The target is the heme biosynthesis protein HemY from Desulfovibrionaceae.

Target sequence: MIEVTNEAIAKLEEHFEGQDRAPIRVYAASGGCSGPMLGLALDEVKAGDASTEIQGFTFIAEEKLLEVVGDVNIHANEHGFQVASQNPLPGGGCDCNSGCGGCCS

Starting minibinder sequence: SPFEEMAKKQALFAYFSLRTSMLIYQLEKGKDIKKVEKRFDRLVDRMRKEGLDEEIIEDFKREFYEALEKVKARQ

Co-folded model of the target and the binder:
């Protein structure tokens, strides 16, 4: 499931002052040499999403992502939003599709 | 320490990803394009000051300007 601290909610409320709210997606992105990272973005609910409502915000993530990383906890710190998962994101694998040639299997 | 740097990188990534998507949302809702673009330029300056990798910054820029082009095409 997705959990969010009161501090993170307060920080979101500050940023949404004067703006309509939209669902906030937790997603995985490549971090290059640092490996994959979890990010946040506004998005609409789509097929295959899990959703949760917390203190007036809707948080979404692909069910497949949550199956891999487990529960997600979002809290605020001095740098921004710390998004932590119960399990680590899988390491970066090679994408063996077109244009690159065979690098995985 | 390496662990503190990774946590900082992750926190910055999530923050700027959210802020970029909020500006894209404002464009899609019909906010003043010049004002939103100015806000995004300032956000990019902050990304650089915080030490975000240039490849990541370019990804956020690509997302923003693709959304900007779509909004301009509808107007």
């Amino acid at each position: 499931m997705i959990e969010v601290t009161n501090e993170a909610i307060a920080k979101l409320e500050e940023h949404f002052e004067g703006q309509d709210r939209a669902p906030i997606r937790v997603y995985a992105a490549s971090g290059g040499c640092s490996g994959p990272m979890l990010g946040l973005a506004l998005d609409e609910v789509k097929a295959g999403d899990a959703s949760t409502e917390i203190q007036g915000f809707t948080f979404i993530a692909e069910e497949k992502l949550l199956e891999v990383v487990g529960d997600v906890n979002i809290h605020a710190n001095e740098h921004g939003f710390q998004v932590a998962s119960q399990n680590p994101l899988p390491g970066g694998g090679c994408d063996c599709n077109s244009g690159c040639g065979g690098c995985c299997s | 320490s390496p662990f503190e740097e990774m946590a900082k990188k992750q926190a910055l990534f999530a923050y700027f990803s959210l802020r970029t998507s909020m500006l894209i949302y404002q464009l899609e809702k019909g906010k003043d394009i010049k004002k939103v673009e100015k806000r995004f330029d300032r956000l990019v300056d902050r990304m650089r000051k915080e030490g975000l990798d240039e490849e990541i910054i370019e990804d956020f820029k690509r997302e923003f300007y693709e959304a900007l082009e779509k909004v301009k095409a509808r107007q």

All structures here, and all gains or losses in binding, are computed rather than measured.

What does E4Y+Y15E+K31A do to the predicted strength of the complex? Nothing notable, so the starting design remains the reference, the best so far on which each new design is built. On binder helix 1, Glu15 hydrogen-bonds to target His15 where tyrosine packed against it, while binder Ser17 loses its bond to target Tyr27, perhaps offsetting the gain. Binder positions 4 and 31 make no lasting contact.

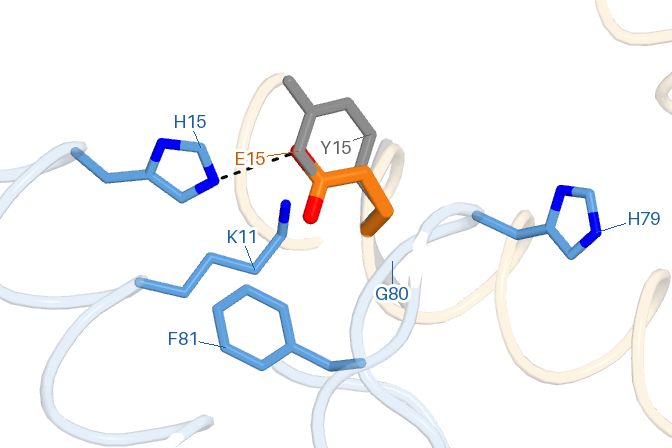
Y15E near target His15, Gly80 and Phe81, with the old side chain gray, the new one orange and target residues blue. Dashes in these pictures mark polar contacts in a single prediction; the text follows the consensus of the predictions, so the two can differ.

Is Q10R+F13N+R19L predicted to bind at least as well as the reference? No, it falls short. Binder Arg10 trades glutamine's hydrogen bonds with target Leu38, Gln82 and Val83 for a bond to the Ser34 backbone. Binder Asn13, small and polar, largely vacates the target patch around Tyr27, Ala29 and Met37 that phenylalanine covered. Either loss could be responsible.

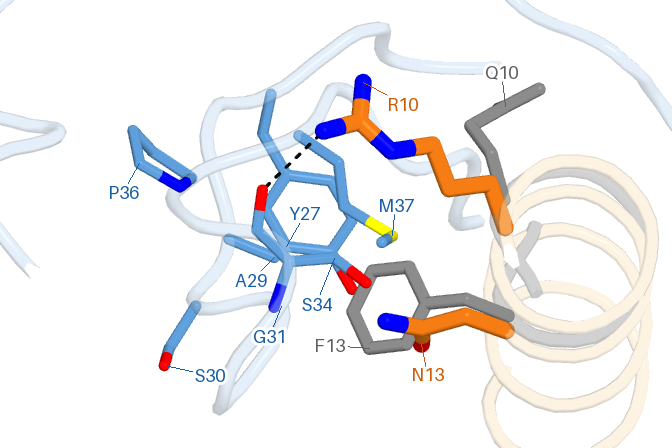
Q10R+F13N near target Tyr27, Ala29, Ser34 and Met37.

Might A11M+L18V+Q26L be expected to bind more poorly? Yes, far more poorly. The binder's shorter Val18 no longer reaches target Ala41 and Leu42, and its Leu26 cannot keep glutamine's hydrogen bond to target Gln19. Binder positions 8, 11 and 12 all come away from target His79, possibly because methionine needs more room than alanine.

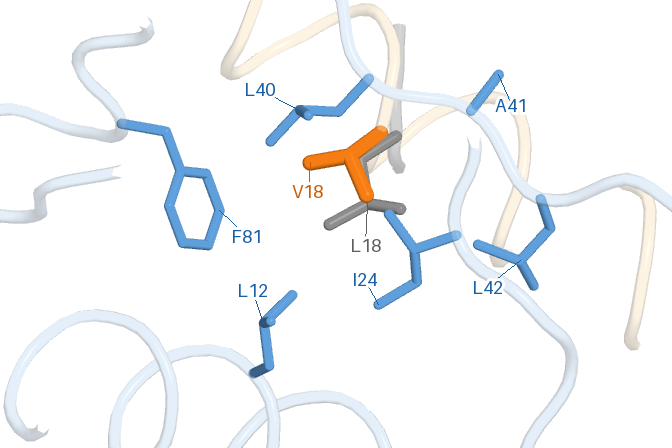
L18V among target Leu40, Ala41, Leu42 and Phe81.

How does R19T+M22W+K31Q affect the modelled complex? It weakens it. Binder Trp22 keeps methionine's contacts with target Phe16 and Leu42 but exchanges His15 for Gln19. Neighbouring binder Ser21 stops packing against target Leu42, suggesting that the broad ring fits less well than a flexible chain.

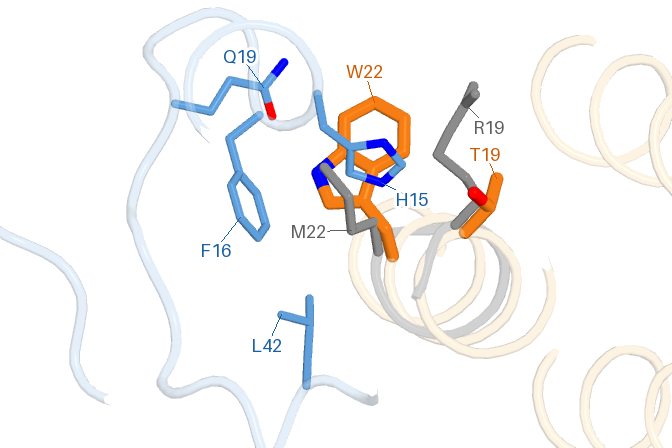
R19T+M22W beside target His15, Phe16, Gln19 and Leu42.

Does A14G+Y15E+D41R+K61R measure up to the reference in predicted binding? Yes, and surpasses it, becoming the new reference. Binder Gly14 only grazes target Leu40 and Phe81, but binder Ala11 gains a backbone-to-backbone hydrogen bond with Phe81. Removing a methyl group may let the helix settle differently, although binder Gln10 loses its bonds to the target backbone. Binder Glu15 again bonds to target His15, and the arginines on helices 2 and 3 make no lasting contact. No single mutation can take the credit.

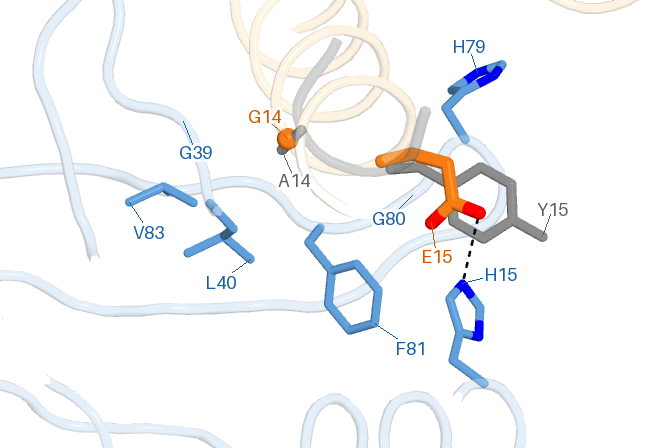
A14G+Y15E near target His15, Leu40, Gly80 and Phe81.

Should A11G+E15L+R19F be expected to weaken binding? No, binding should be similar, and the reference stays. Binder Gly11 gives up alanine's packing but keeps the backbone bond to target Phe81. Binder Leu15 leaves target His15 while still resting on Gly80 and Phe81, and binder Phe19 meets that histidine as arginine did. A new bond from the binder's Ala7 backbone to target Asn77 may help compensate.

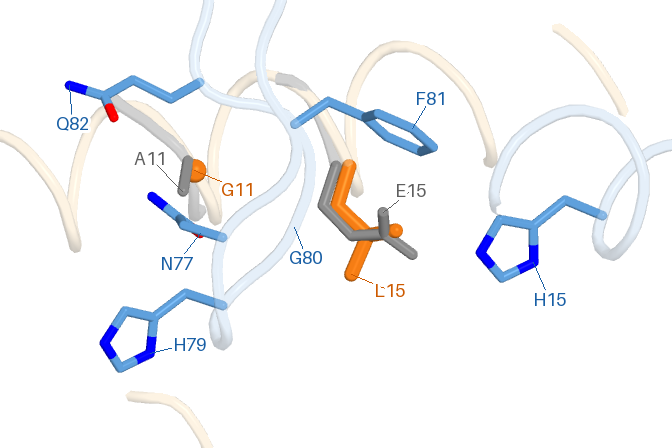
A11G+E15L near target His15, His79, Phe81 and Gln82.

What does A7Q+K8L+M22Y+E55M do to predicted affinity? It lowers it sharply. Binder Tyr22 lies against target Gln19, abandoning the His15, Phe16 and Leu42 cluster that held methionine. Losing this largely hydrophobic packing is a plausible cause, since binder Leu8 still meets target His79 and binder positions 7 and 55 had only marginal contact.

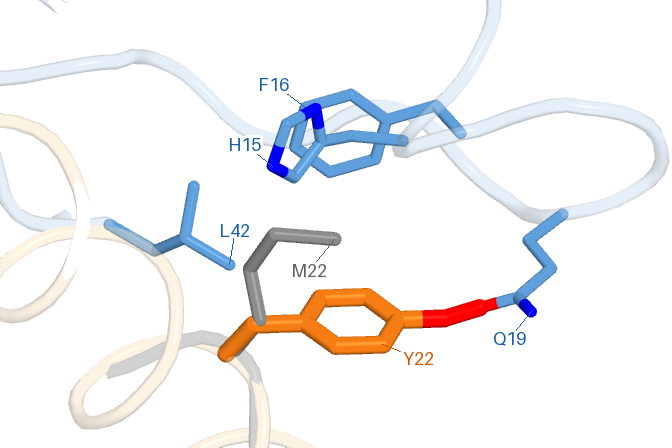
M22Y beside target His15, Phe16, Gln19 and Leu42.

Can A7V+Q10W+R19K+M22Q match the reference's predicted binding? No, it falls far short. Binder Trp10 rests on target Met37 in place of glutamine's bond to Gln82. Binder Gln22 bonds to the backbone of target His15 but leaves Phe16, so a polar group seems a poor substitute for methionine's packing. Binder positions 7 and 19 keep their partners.

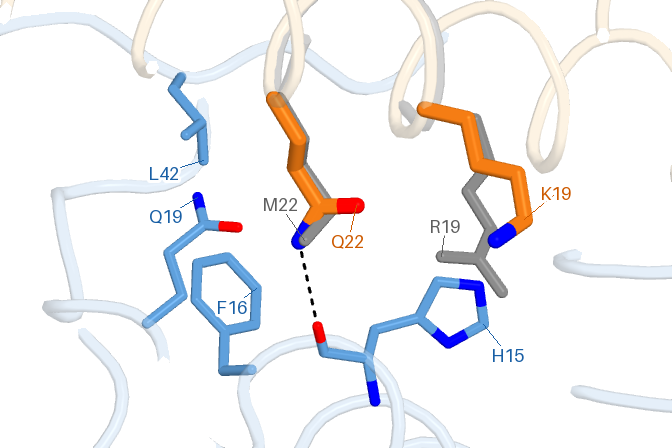
R19K+M22Q beside target His15, Phe16, Gln19 and Leu42.

Is poorer binding expected from A7L+Q10Y+G14S? Yes, it is. Binder Ser14 adds hydrogen bonds to the backbone of target Leu38 and Phe81, yet binder Ala11 loses its own bond to Phe81, and binder Tyr10 turns from target Gln82 to Met37. The added bonds apparently do not repay those lost.

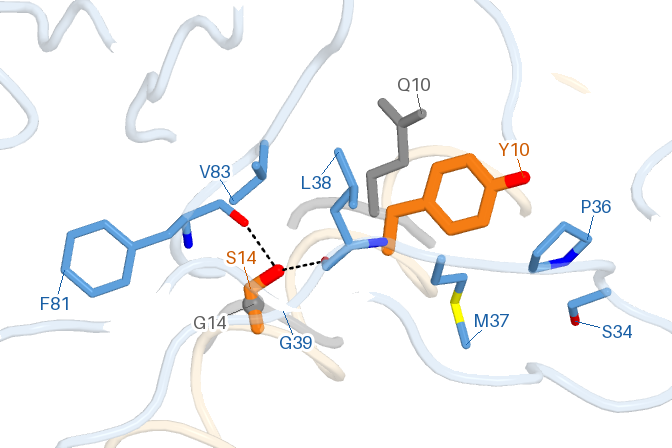
Q10Y+G14S near target Met37, Leu38 and Phe81.

How does A11L+E15I+D53Y+E55V change the computed strength of the complex? It weakens it greatly. Binder Leu11 keeps the backbone bond to target Phe81 but shifts from His79 and Gly80 to Asn77, while binder Ile15 cannot reproduce glutamate's bond to target His15. Binder Gln10 also lets go of target Gln82, so bulk at position 11 may unsettle its neighbours.

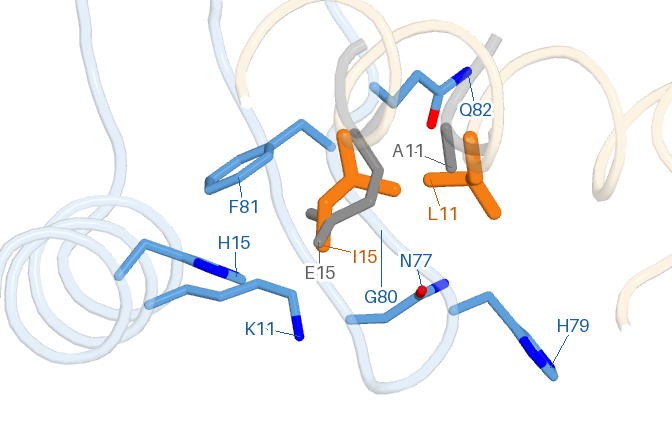
A11L+E15I near target His15, Asn77, His79 and Phe81.

Does K8E+L12I+F13G hold its own against the reference? No, its predicted binding is far weaker. Binder Gly13 has no side chain to replace phenylalanine on target Ala29, Met37, Leu38 and Gly39, probably the main cost. Binder Glu8 still meets target His79, whereas binder Ile12 only brushes it.

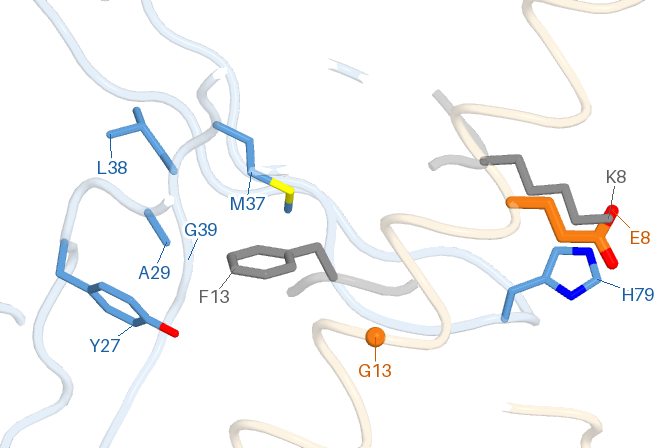
K8E+F13G with target Ala29, Met37, Leu38 and His79.

Might Q10W+A11G+L18M+E55K bind more poorly? Yes, much poorer binding is expected. Binder Trp10 again forfeits the bond to target Gln82, lying on Met37 and Val83 instead. Binder Met18 keeps leucine's contacts and adds target Ile24, and binder Gly11 was tolerated in an earlier combination. That points toward position 10 without isolating it.

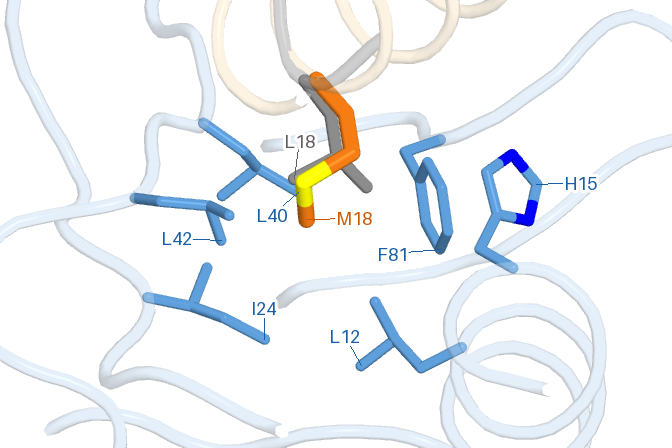
L18M among target Ile24, Leu40 and Phe81.

What does S17L+M22A+D53R+I56T do to the modelled complex? It weakens it severely, and the binder shifts on the target. Binder Leu17 lacks the hydroxyl with which serine bonded to the backbone of target Leu40. Binder Ala22 retains only target Leu42 among methionine's partners, and Thr56 on binder helix 3 loses isoleucine's contact with target Gly31. Removing several anchors together may explain the movement.

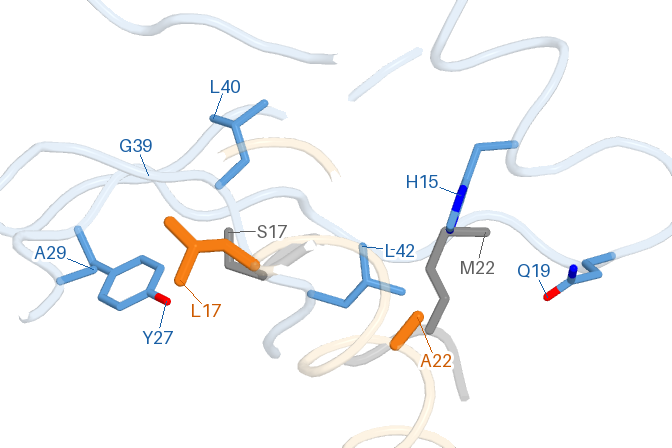
S17L+M22A near target Tyr27, Ala29, Leu40 and Leu42.

Is L12R+G14R+E50R predicted to be at least the reference's equal? No, it is far weaker. Binder Arg12 loses leucine's contact with target His79. Binder Arg14 bonds to the backbone of target Leu38 and Phe81, but, as in the Ser14 design, the bonds from binder Gln10 and Ala11 disappear. A larger side chain here may disturb how the helix sits.

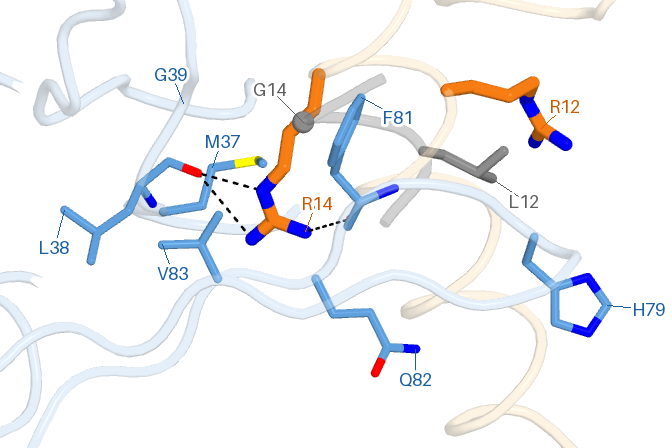
L12R+G14R near target Met37, Leu38, His79 and Phe81.

Would F3S+E4Y+E66R be expected to bind more poorly? No, it should bind better, and it becomes the reference. Binder Tyr4 hydrogen-bonds to target His79, where glutamate had no lasting contact, and binder Lys9 gains a bond to target Ser34. Binder Ser3 and Arg66 have no stable target partners. The new bonds may explain the gain, but Tyr4 made no such bond in the first design tried, so its role probably depends on the other mutations.

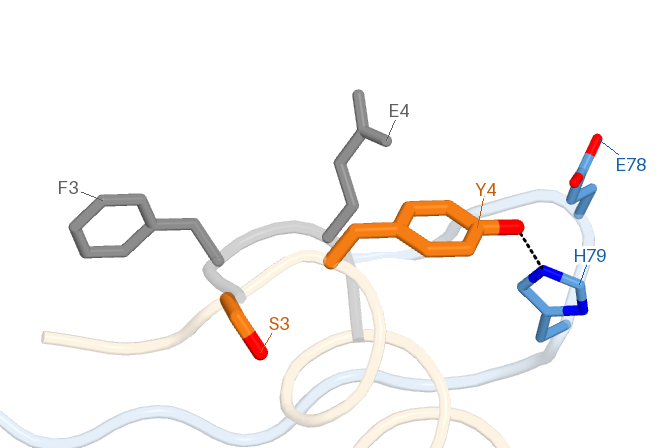
F3S+E4Y near target Glu78 and His79.

What effect does K8Y+L12Q+D53V have on predicted binding? It weakens it. Binder Tyr8 rests on target His79 as lysine did, but binder Gln12 hardly reaches that ring, and Val53 in a binder loop loses aspartate's faint contacts. The loss of leucine's nonpolar packing at position 12 is a plausible cause.

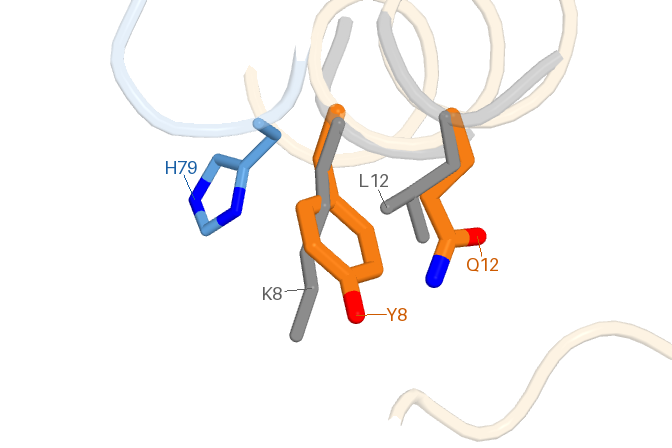
K8Y+L12Q beside target His79.

The best design overall carries A14G+Y15E+D41R+K61R together with F3S+E4Y+E66R, and its interface is predicted with confidence.

Final sequence: SPSYEMAKKQALFGEFSLRTSMLIYQLEKGKDIKKVEKRFRRLVDRMRKEGLDEEIIEDFRREFYRALEKVKARQ

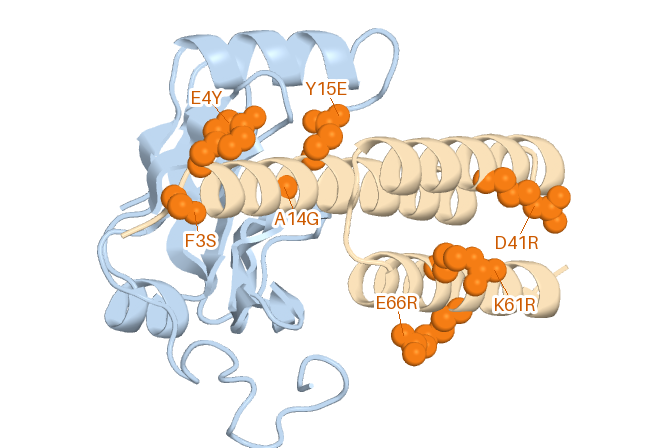
The final complex, with the target pale blue, the binder pale orange and side chains that differ from the start as orange spheres.

The predictions favor a binder whose first helix carries the interface through hydrophobic anchors: Phe13 on target Ala29 and Met37 to Gly39, Leu18 on target Leu40 and Phe81, and Met22 on target His15, Phe16 and Leu42. Polar side chains complete the fit, with binder Gln10 bonding to target Gln82, binder Ser17 and Ser21 to the target backbone, and binder Gln26 to target Gln19. Target His79 suits packing from binder Leu12 and a hydrogen bond from binder Tyr4. Binder positions 11 and 14 do best kept small, as alanine and glycine, while 15 and 19 appear more tolerant.

Because mutations came in groups, each preference is an inference. With that caution, the predictions argue against bulk at binder positions 11 and 14, aromatic rings at 10 and 22, and exchanging the hydrophobic anchors for smaller or polar residues, even when a new hydrogen bond results.